Target, an SMI1 / KNR4 family protein from Bombiscardovia coagulans: MIADCKDGAVFTSQYKVPQNVDDLVLALPLNRSTAGAYVQFLKQYNVVLFNTEPYIDYCISCDGELLPLEVLFGFSQVDAEDVLATNDMYEYRIPEDYCAIASINYGDLLCLSPQGEVLYWNHEVHDLYLDMTVKDGYLEQNTDLSFVAESFDAFMSMITKTVVEDD

Starting design, an 83-residue minibinder: MNKRLVKRDIRRLMRDFEDAVFSALKKGELDLEVLEEIKEDFERGAEALRKKVAGHEELREYFNGKKERYDKIIELLFEFLRR

Co-folded model of the target and the binder:
């Protein structure tokens, strides 16, 4: 299955869409009133892998930097590509009620908020960091994630293809 | 040498360390002995990357900056656990 973005980039779905996406998404921290576009994407494409060609990146801009996308999570036996396994792994590491939807920048995440916004979670700022504090036996979260897009559809329209030259 | 892929490997080493720490925290199993084991795995991966970038000034400096940051984070985690 082939996914197109508005910029003319073409994405190939890597896995068949499961028959029960509506049931599977009930286990995700999604707000049904704002997550509709993302759920429709899962129903059409499932998992999307970006770094399949050595000199081509698919990027979005955040805080003046181009960030290379790696995976849009979906339903997969590969945990690193699986949206359920990923959200279980990142429980208490990303803000409550946020859903991790993509891996980006070689260790970071994009998250969908309860308001339907797409936000950037930088692991060096939000996971373990030099000024972290402990309260009641838990590491305190830095929950001030960087804004990327007002919706999943707006995020998808931001994706640009970049030719990366070898050094 | 593909600088992008080497930087990816460096960032993933750091993320893997964080994943191990949080996995242990989630299970209620993070103590000084477990943290020492996680640190040893991190140091083994770091040594492999250090050798890989030794002859490339830009990548070596990138790696050293990240390693120094995580050495400090590791010290903070040990201090947390000693309390």
């Amino acid at each position: 299955m082939i996914a197109d973005c508005k910029d003319g980039a073409v994405f190939t779905s890597q896995y068949k869409v499961p028959q029960n996406v509506d049931d599977l998404v009930l286990a995700l921290p999604l707000n049904r009133s704002t997550a509709g576009a993302y759920v429709q994407f899962l129903k059409q494409y499932n998992v999307v892998l970006f770094n399949t060609e050595p000199y081509i990146d698919y990027c979005i801009s955040c805080d003046g930097e181009l960030l290379p996308l790696e995976v849009l999570f979906g339903f997969s036996q590969v945990d690193a590509e699986d949206v359920l396994a990923t959200n279980d792994m990142y429980e208490y590491r990303i803000p409550e009620d946020y859903c991790a939807i993509a891996s980006i920048n070689y260790g970071d995440l994009l998250c969908l908020s309860p308001q339907g916004e797409v936000l950037y979670w930088n692991h060096e700022v939000h996971d373990l960091y030099l000024d972290m504090t402990v309260k009641d036996g838990y590491l305190e979260q830095n929950t001030d994630l960087s804004f990327v897009a007002e919706s999943f559809d707006a995020f998808m329209s931001m994706i640009t293809k970049t030719v990366v030259e070898d050094d | 040498m593909n600088k992008r892929l080497v930087k990816r490997d460096i960032r993933r080493l750091m993320r893997d360390f964080e994943d191990a720490v949080f996995s242990a925290l989630k299970k209620g199993e993070l103590d000084l002995e477990v943290l020492e084991e996680i640190k040893e795995d991190f140091e083994r991966g770091a040594e492999a990357l250090r050798k890989k970038v030794a002859g490339h000034e830009e990548l070596r400096e990138y790696f050293n900056g990240k390693k120094e940051r995580y050495d400090k984070i590791i010290e903070l985690l040990f201090e947390f656990l000693r309390r």

The site is made largely of target loops and is rich in acidic and aromatic side chains. The binder's first helix runs across it, setting R4 against the target's D57, R11 against D108 and E124, D19 against R93, and K26 against D88 and E91. Its third helix covers the target stretch from E124 to G137. All structures and binding effects described here come from computation, and none has been observed in an experiment. Each round mutates the best design so far, called the reference, and is compared with it.

Round 1 makes the mutation R8K, and the modelled interaction is essentially unchanged. Lysine lies against the target's Y106 as arginine did, suggesting that either long side chain can cover this ring. The starting design remains the reference.

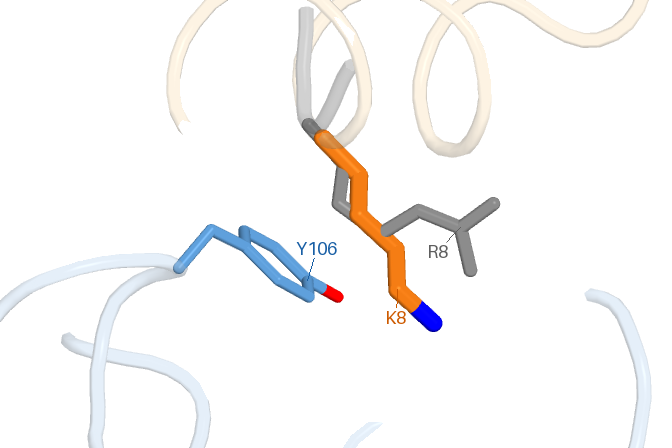
R8K beside the target's Y106, with the old side chain in gray, the new one in orange and target residues in blue. The close-ups each come from a single predicted structure, whose polar contacts are dashed; the text follows the consensus of the predictions, so the two can differ.

Round 2 tries R4Y/R11N/R12L/L76G, for a large predicted loss. Binder position 4 gives up its salt bridge to the target's D57, position 11 its bridges to D108 and E124, and position 12 its bridge to E70. Stripping positive charge from an acidic site is a likely cause, though glycine could also loosen the third helix.

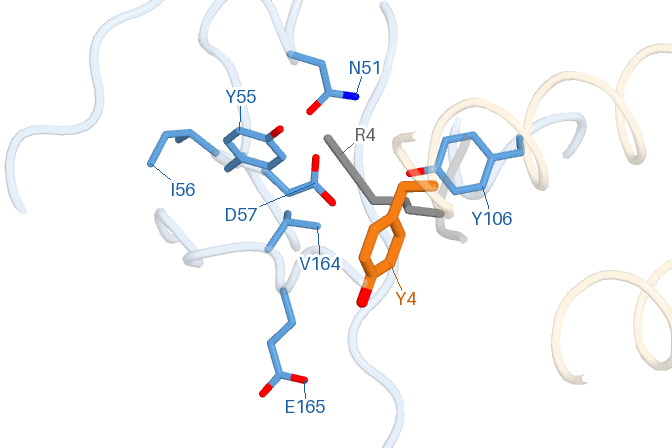
R4Y with target residues including D57, Y106 and V164.

In round 3, R4V/I73R scores far below the reference in the model, and the binder shifts. Valine touches the target's Y106 and V164 but cannot pair with D57. On the third helix, I73 rested on the target's L128 and Y129, whereas arginine meets L130. Either the missing salt bridge or the new charge on a hydrophobic patch could be responsible.

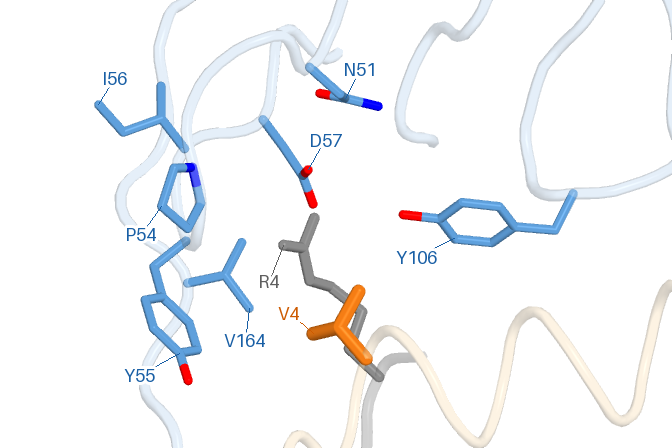
R4V with target residues including D57, Y106 and V164.

With R4K/R8E/L25D/R69I in round 4, the modelled interaction gets weaker. K4 preserves the salt bridge to the target's D57 but loses arginine's packing, and I69 drops the hydrogen bond to the backbone of the target's E124. E8 still touches Y106, and D25 finds a hydrogen bond to Y129 in a shifted pose. The binder also becomes much more negative, which probably suits this acidic surface poorly.

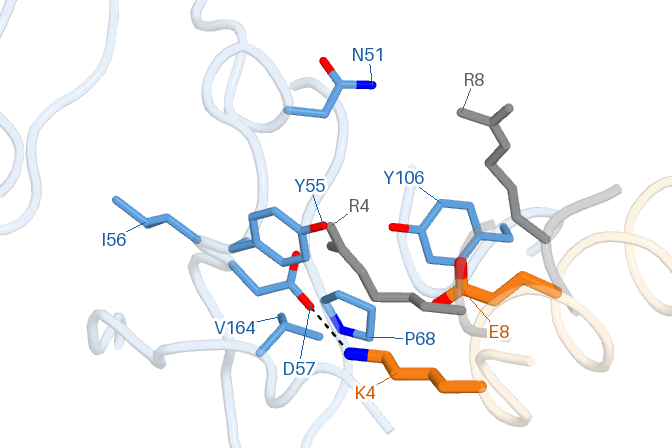
R4K and R8E with target residues including D57, Y106 and V164.

Round 5 tests K3L, with no appreciable predicted effect. Lysine formed a salt bridge with D167, the last residue of the target chain, which leucine only grazes. That peripheral pairing appears dispensable, and the reference stays.

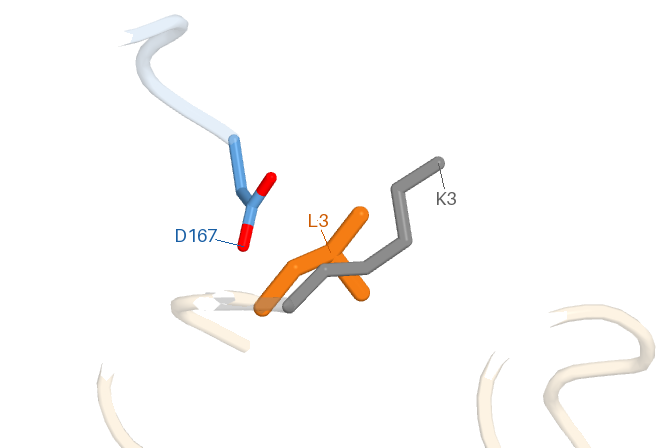
K3L next to the target's D167.

R15F/D19E, in round 6, is predicted to destabilize the complex. F15 sits on the target's G107 as arginine did, and E19 keeps the salt bridge to R93 while losing contact with M89. The binder's R11, although not mutated, loses its bridges to the target's D108 and E124, and this indirect effect may matter more than the local ones.

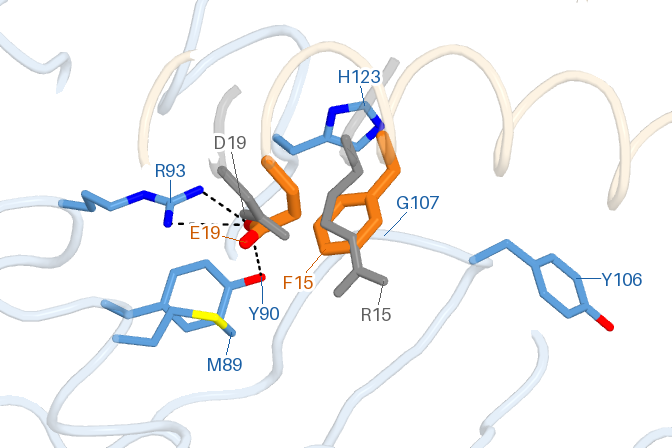
R15F and D19E with target residues including M89, R93 and G107.

Round 7 introduces R11A/L25I, and the modelled interaction gets much weaker. Arginine bridged the target's D108 and E124, hydrogen bonded to the backbone of N105 and lay on Y106. Alanine retains only a faint touch on Y106. L25 had little contact to lose, so R11A is the likelier cause, although the binder's F22 and F80 also lose some packing.

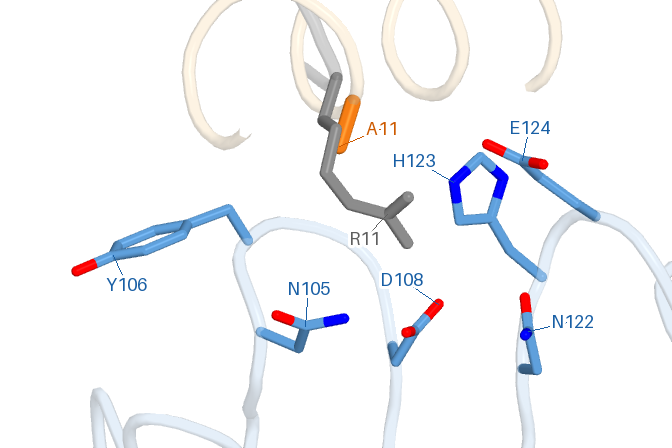
R11A with target residues including N105, Y106, D108 and E124.

Round 8 pairs mutations on the first and third helices, E18D/F80A, and gives a predicted loss. The shorter acid gives up a hydrogen bond to the target's H123 for one to Y129, while staying near the like charge of D127. Alanine touches the target's M132 in place of the V134 and G137 that phenylalanine covered. The pose moves too, so the cost cannot be assigned to either mutation.

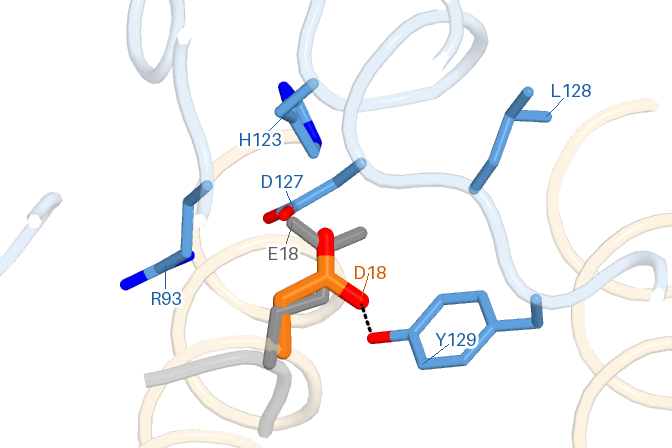
E18D with target residues including H123, D127 and Y129.

In round 9, F22Y/F80L is predicted to stabilize the complex and becomes the reference. Tyrosine keeps phenylalanine's packing on the target's R93, D127, L128 and L139, and adds a hydrogen bond to the backbone of D127. L80 still reaches V134, and the binder's V21 and L25 settle onto the target's L128 and L139. Adding a polar contact while preserving the ring is a plausible source of the gain, but F22Y is not tested alone.

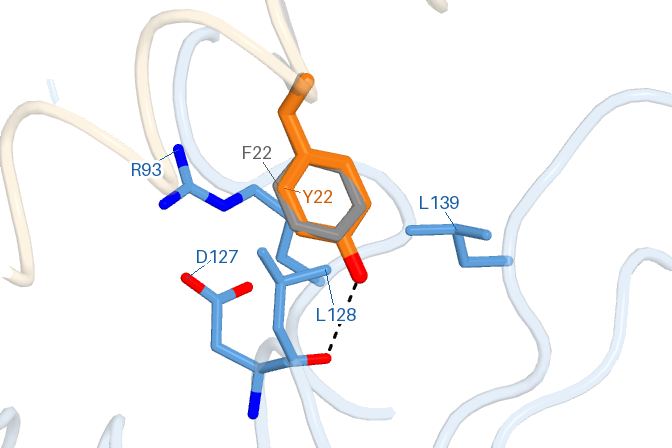
F22Y with the target's R93, D127, L128 and L139.

Round 10 makes the single mutation R12Y, a predicted gain that is carried forward. Arginine offered a salt bridge to the target's E70. Tyrosine hydrogen bonds to the same acid and also packs on Y106, while the binder's R11 gains a hydrogen bond to the Y106 backbone. The closer fit around this target residue seems to outweigh the lost charge and some lost contacts of the binder's R15.

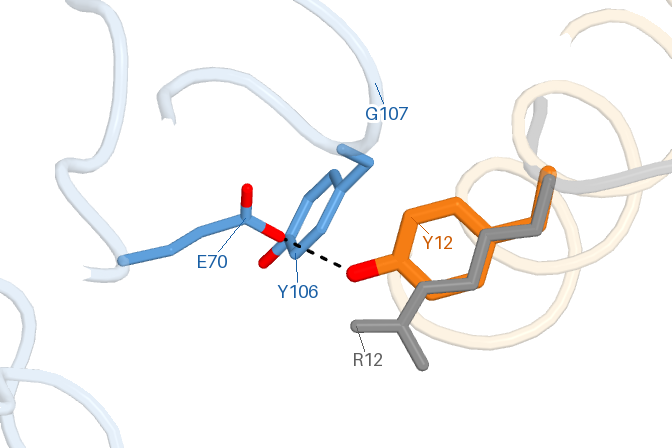
R12Y with the target's E70, Y106 and G107.

Round 11 combines E18D/L25A/I73W/L77I, which scores above the reference in the model and replaces it. The binder takes a new pose in which D18 and W73 both hydrogen bond to and pack on the target's H126, and the acid at position 18 no longer sits close to D127. W73 also covers L130, A25 keeps contact with L139, and I77 lets go of M132. E18D was part of a predicted loss in round 8, so any benefit from it probably depends on its neighbours.

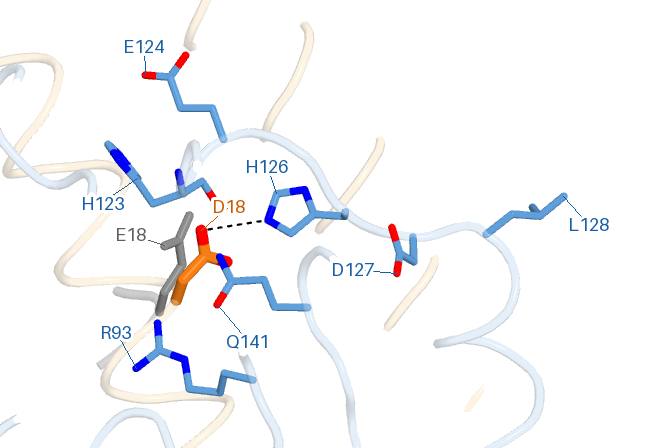
E18D with target residues including H123, H126 and D127.

Round 12 restores leucine with A25L, at a large predicted loss. Alanine touched the target's L139, but leucine finds no lasting contact and the binder shifts. Its D18 leaves the target's H126 and ends up near D127 again. Earlier references accommodated leucine, so the need for a small side chain seems specific to the new arrangement.

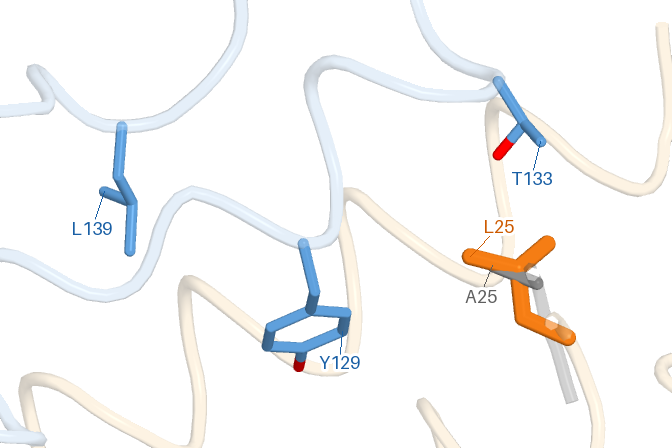
A25L with the target's Y129, T133 and L139.

K3E/Y12H, in round 13, scores about level with the reference, which is kept. E3 replaces a salt bridge to the target's D167 with a like-charge approach, again suggesting a tolerant position. H12 loses the hydrogen bond to the target's E70 but stays on Y106, and the binder's D18 picks up a bond to Q141. Ring packing may therefore count for more at position 12 than the bond to E70.

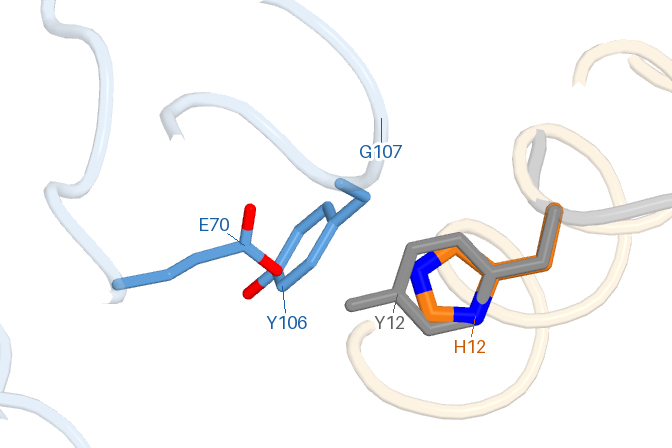
Y12H with the target's E70, Y106 and G107.

Round 14 tries R4E/Y22I/W73H/L76N, which is predicted to destabilize the complex greatly. E4 cannot form arginine's salt bridge to the target's D57, and I22 keeps R93 and L130 but loses Q141. H73 touches L128 in place of H126 and L130, and the binder's D18 also comes off H126. Position 76 makes no stable contact before or after, so the other mutations are the more likely causes.

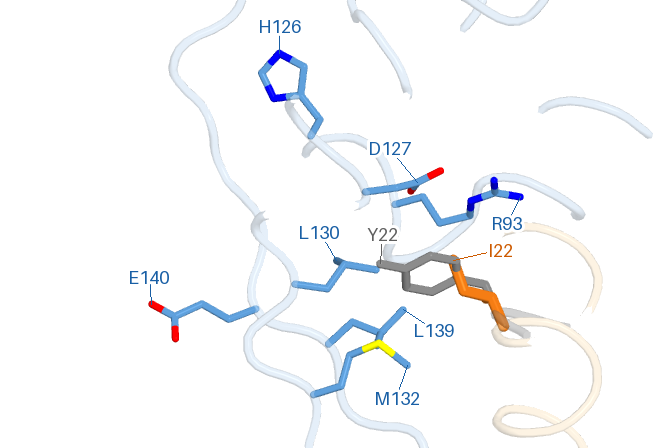
Y22I with target residues including R93, H126 and L130.

For D19S/Y22M in round 15, the modelled interaction is far weaker. Serine reduces the salt bridge with the target's R93 to a hydrogen bond and loses M89. Methionine still meets R93, but lies on Y129 in place of L130 and Q141. As the pose shifts, the binder's D18 loses the target's H126 and its K26 loses the bridge to D88, suggesting that the acid, the ring or both help hold the helix in place.

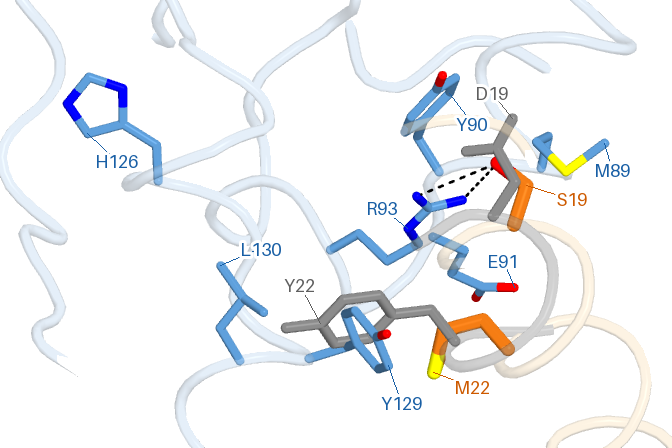
D19S and Y22M with target residues including M89, R93, Y129 and L130.

Round 16 tests K26H and returns a predicted loss. Lysine formed salt bridges with the target's D88 and E91 and a hydrogen bond to the D88 backbone. Histidine, shorter and mostly uncharged, keeps only the packing on Y92, which suggests that this acidic corner needs both reach and positive charge.

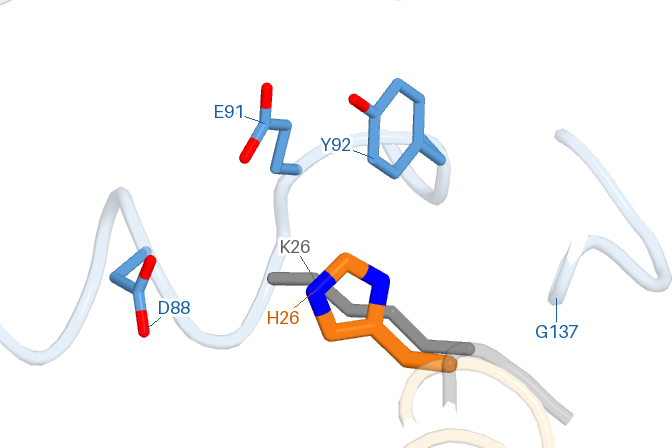
K26H with target residues including D88, E91 and Y92.

The best design overall is the one from round 11, carrying R12Y/E18D/F22Y/L25A/I73W/L77I/F80L. In the model it scores far above the start, and its interface is predicted with confidence.

Final design: MNKRLVKRDIRYLMRDFDDAVYSAAKKGELDLEVLEEIKEDFERGAEALRKKVAGHEELREYFNGKKERYDKWIELIFELLRR

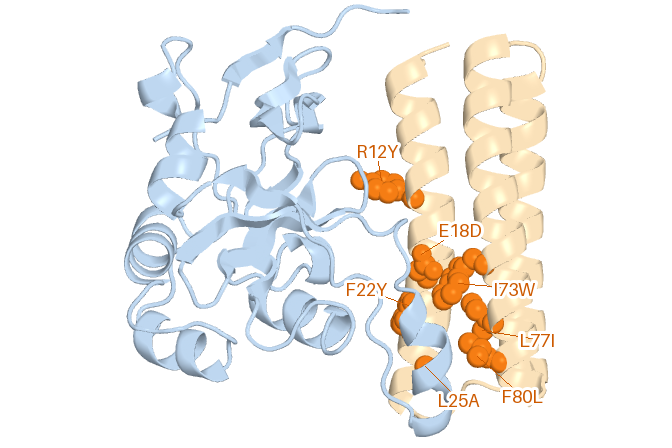
The whole final complex, with the target in pale blue, the binder in pale orange and side chains that differ from the start as orange spheres.

For this target, the predictions favor long, positive side chains along the binder's first helix: R4 facing the target's D57, R11 facing D108 and E124, and K26 facing D88 and E91. Between them, they favor a ring at binder position 12 against the target's Y106, aspartate at 19 against R93, and tyrosine at 22 packed among R93, L130 and Q141. In the best pose, the binder's D18 and W73 share the target's H126, and position 25 needs to stay small beside L139. Binder position 3 is forgiving, and position 8 accepts lysine as well as arginine.

The predictions argue against removing the charges that face the target's acidic patches, replacing the ring at binder position 22 with an aliphatic side chain, or disturbing the fit around the target's H126 so that the binder's D18 approaches D127. Single mutations support the preferences at positions 12, 25 and 26, while those at 4, 11, 18, 19, 22 and 73 are inferred from combined mutations and their contacts.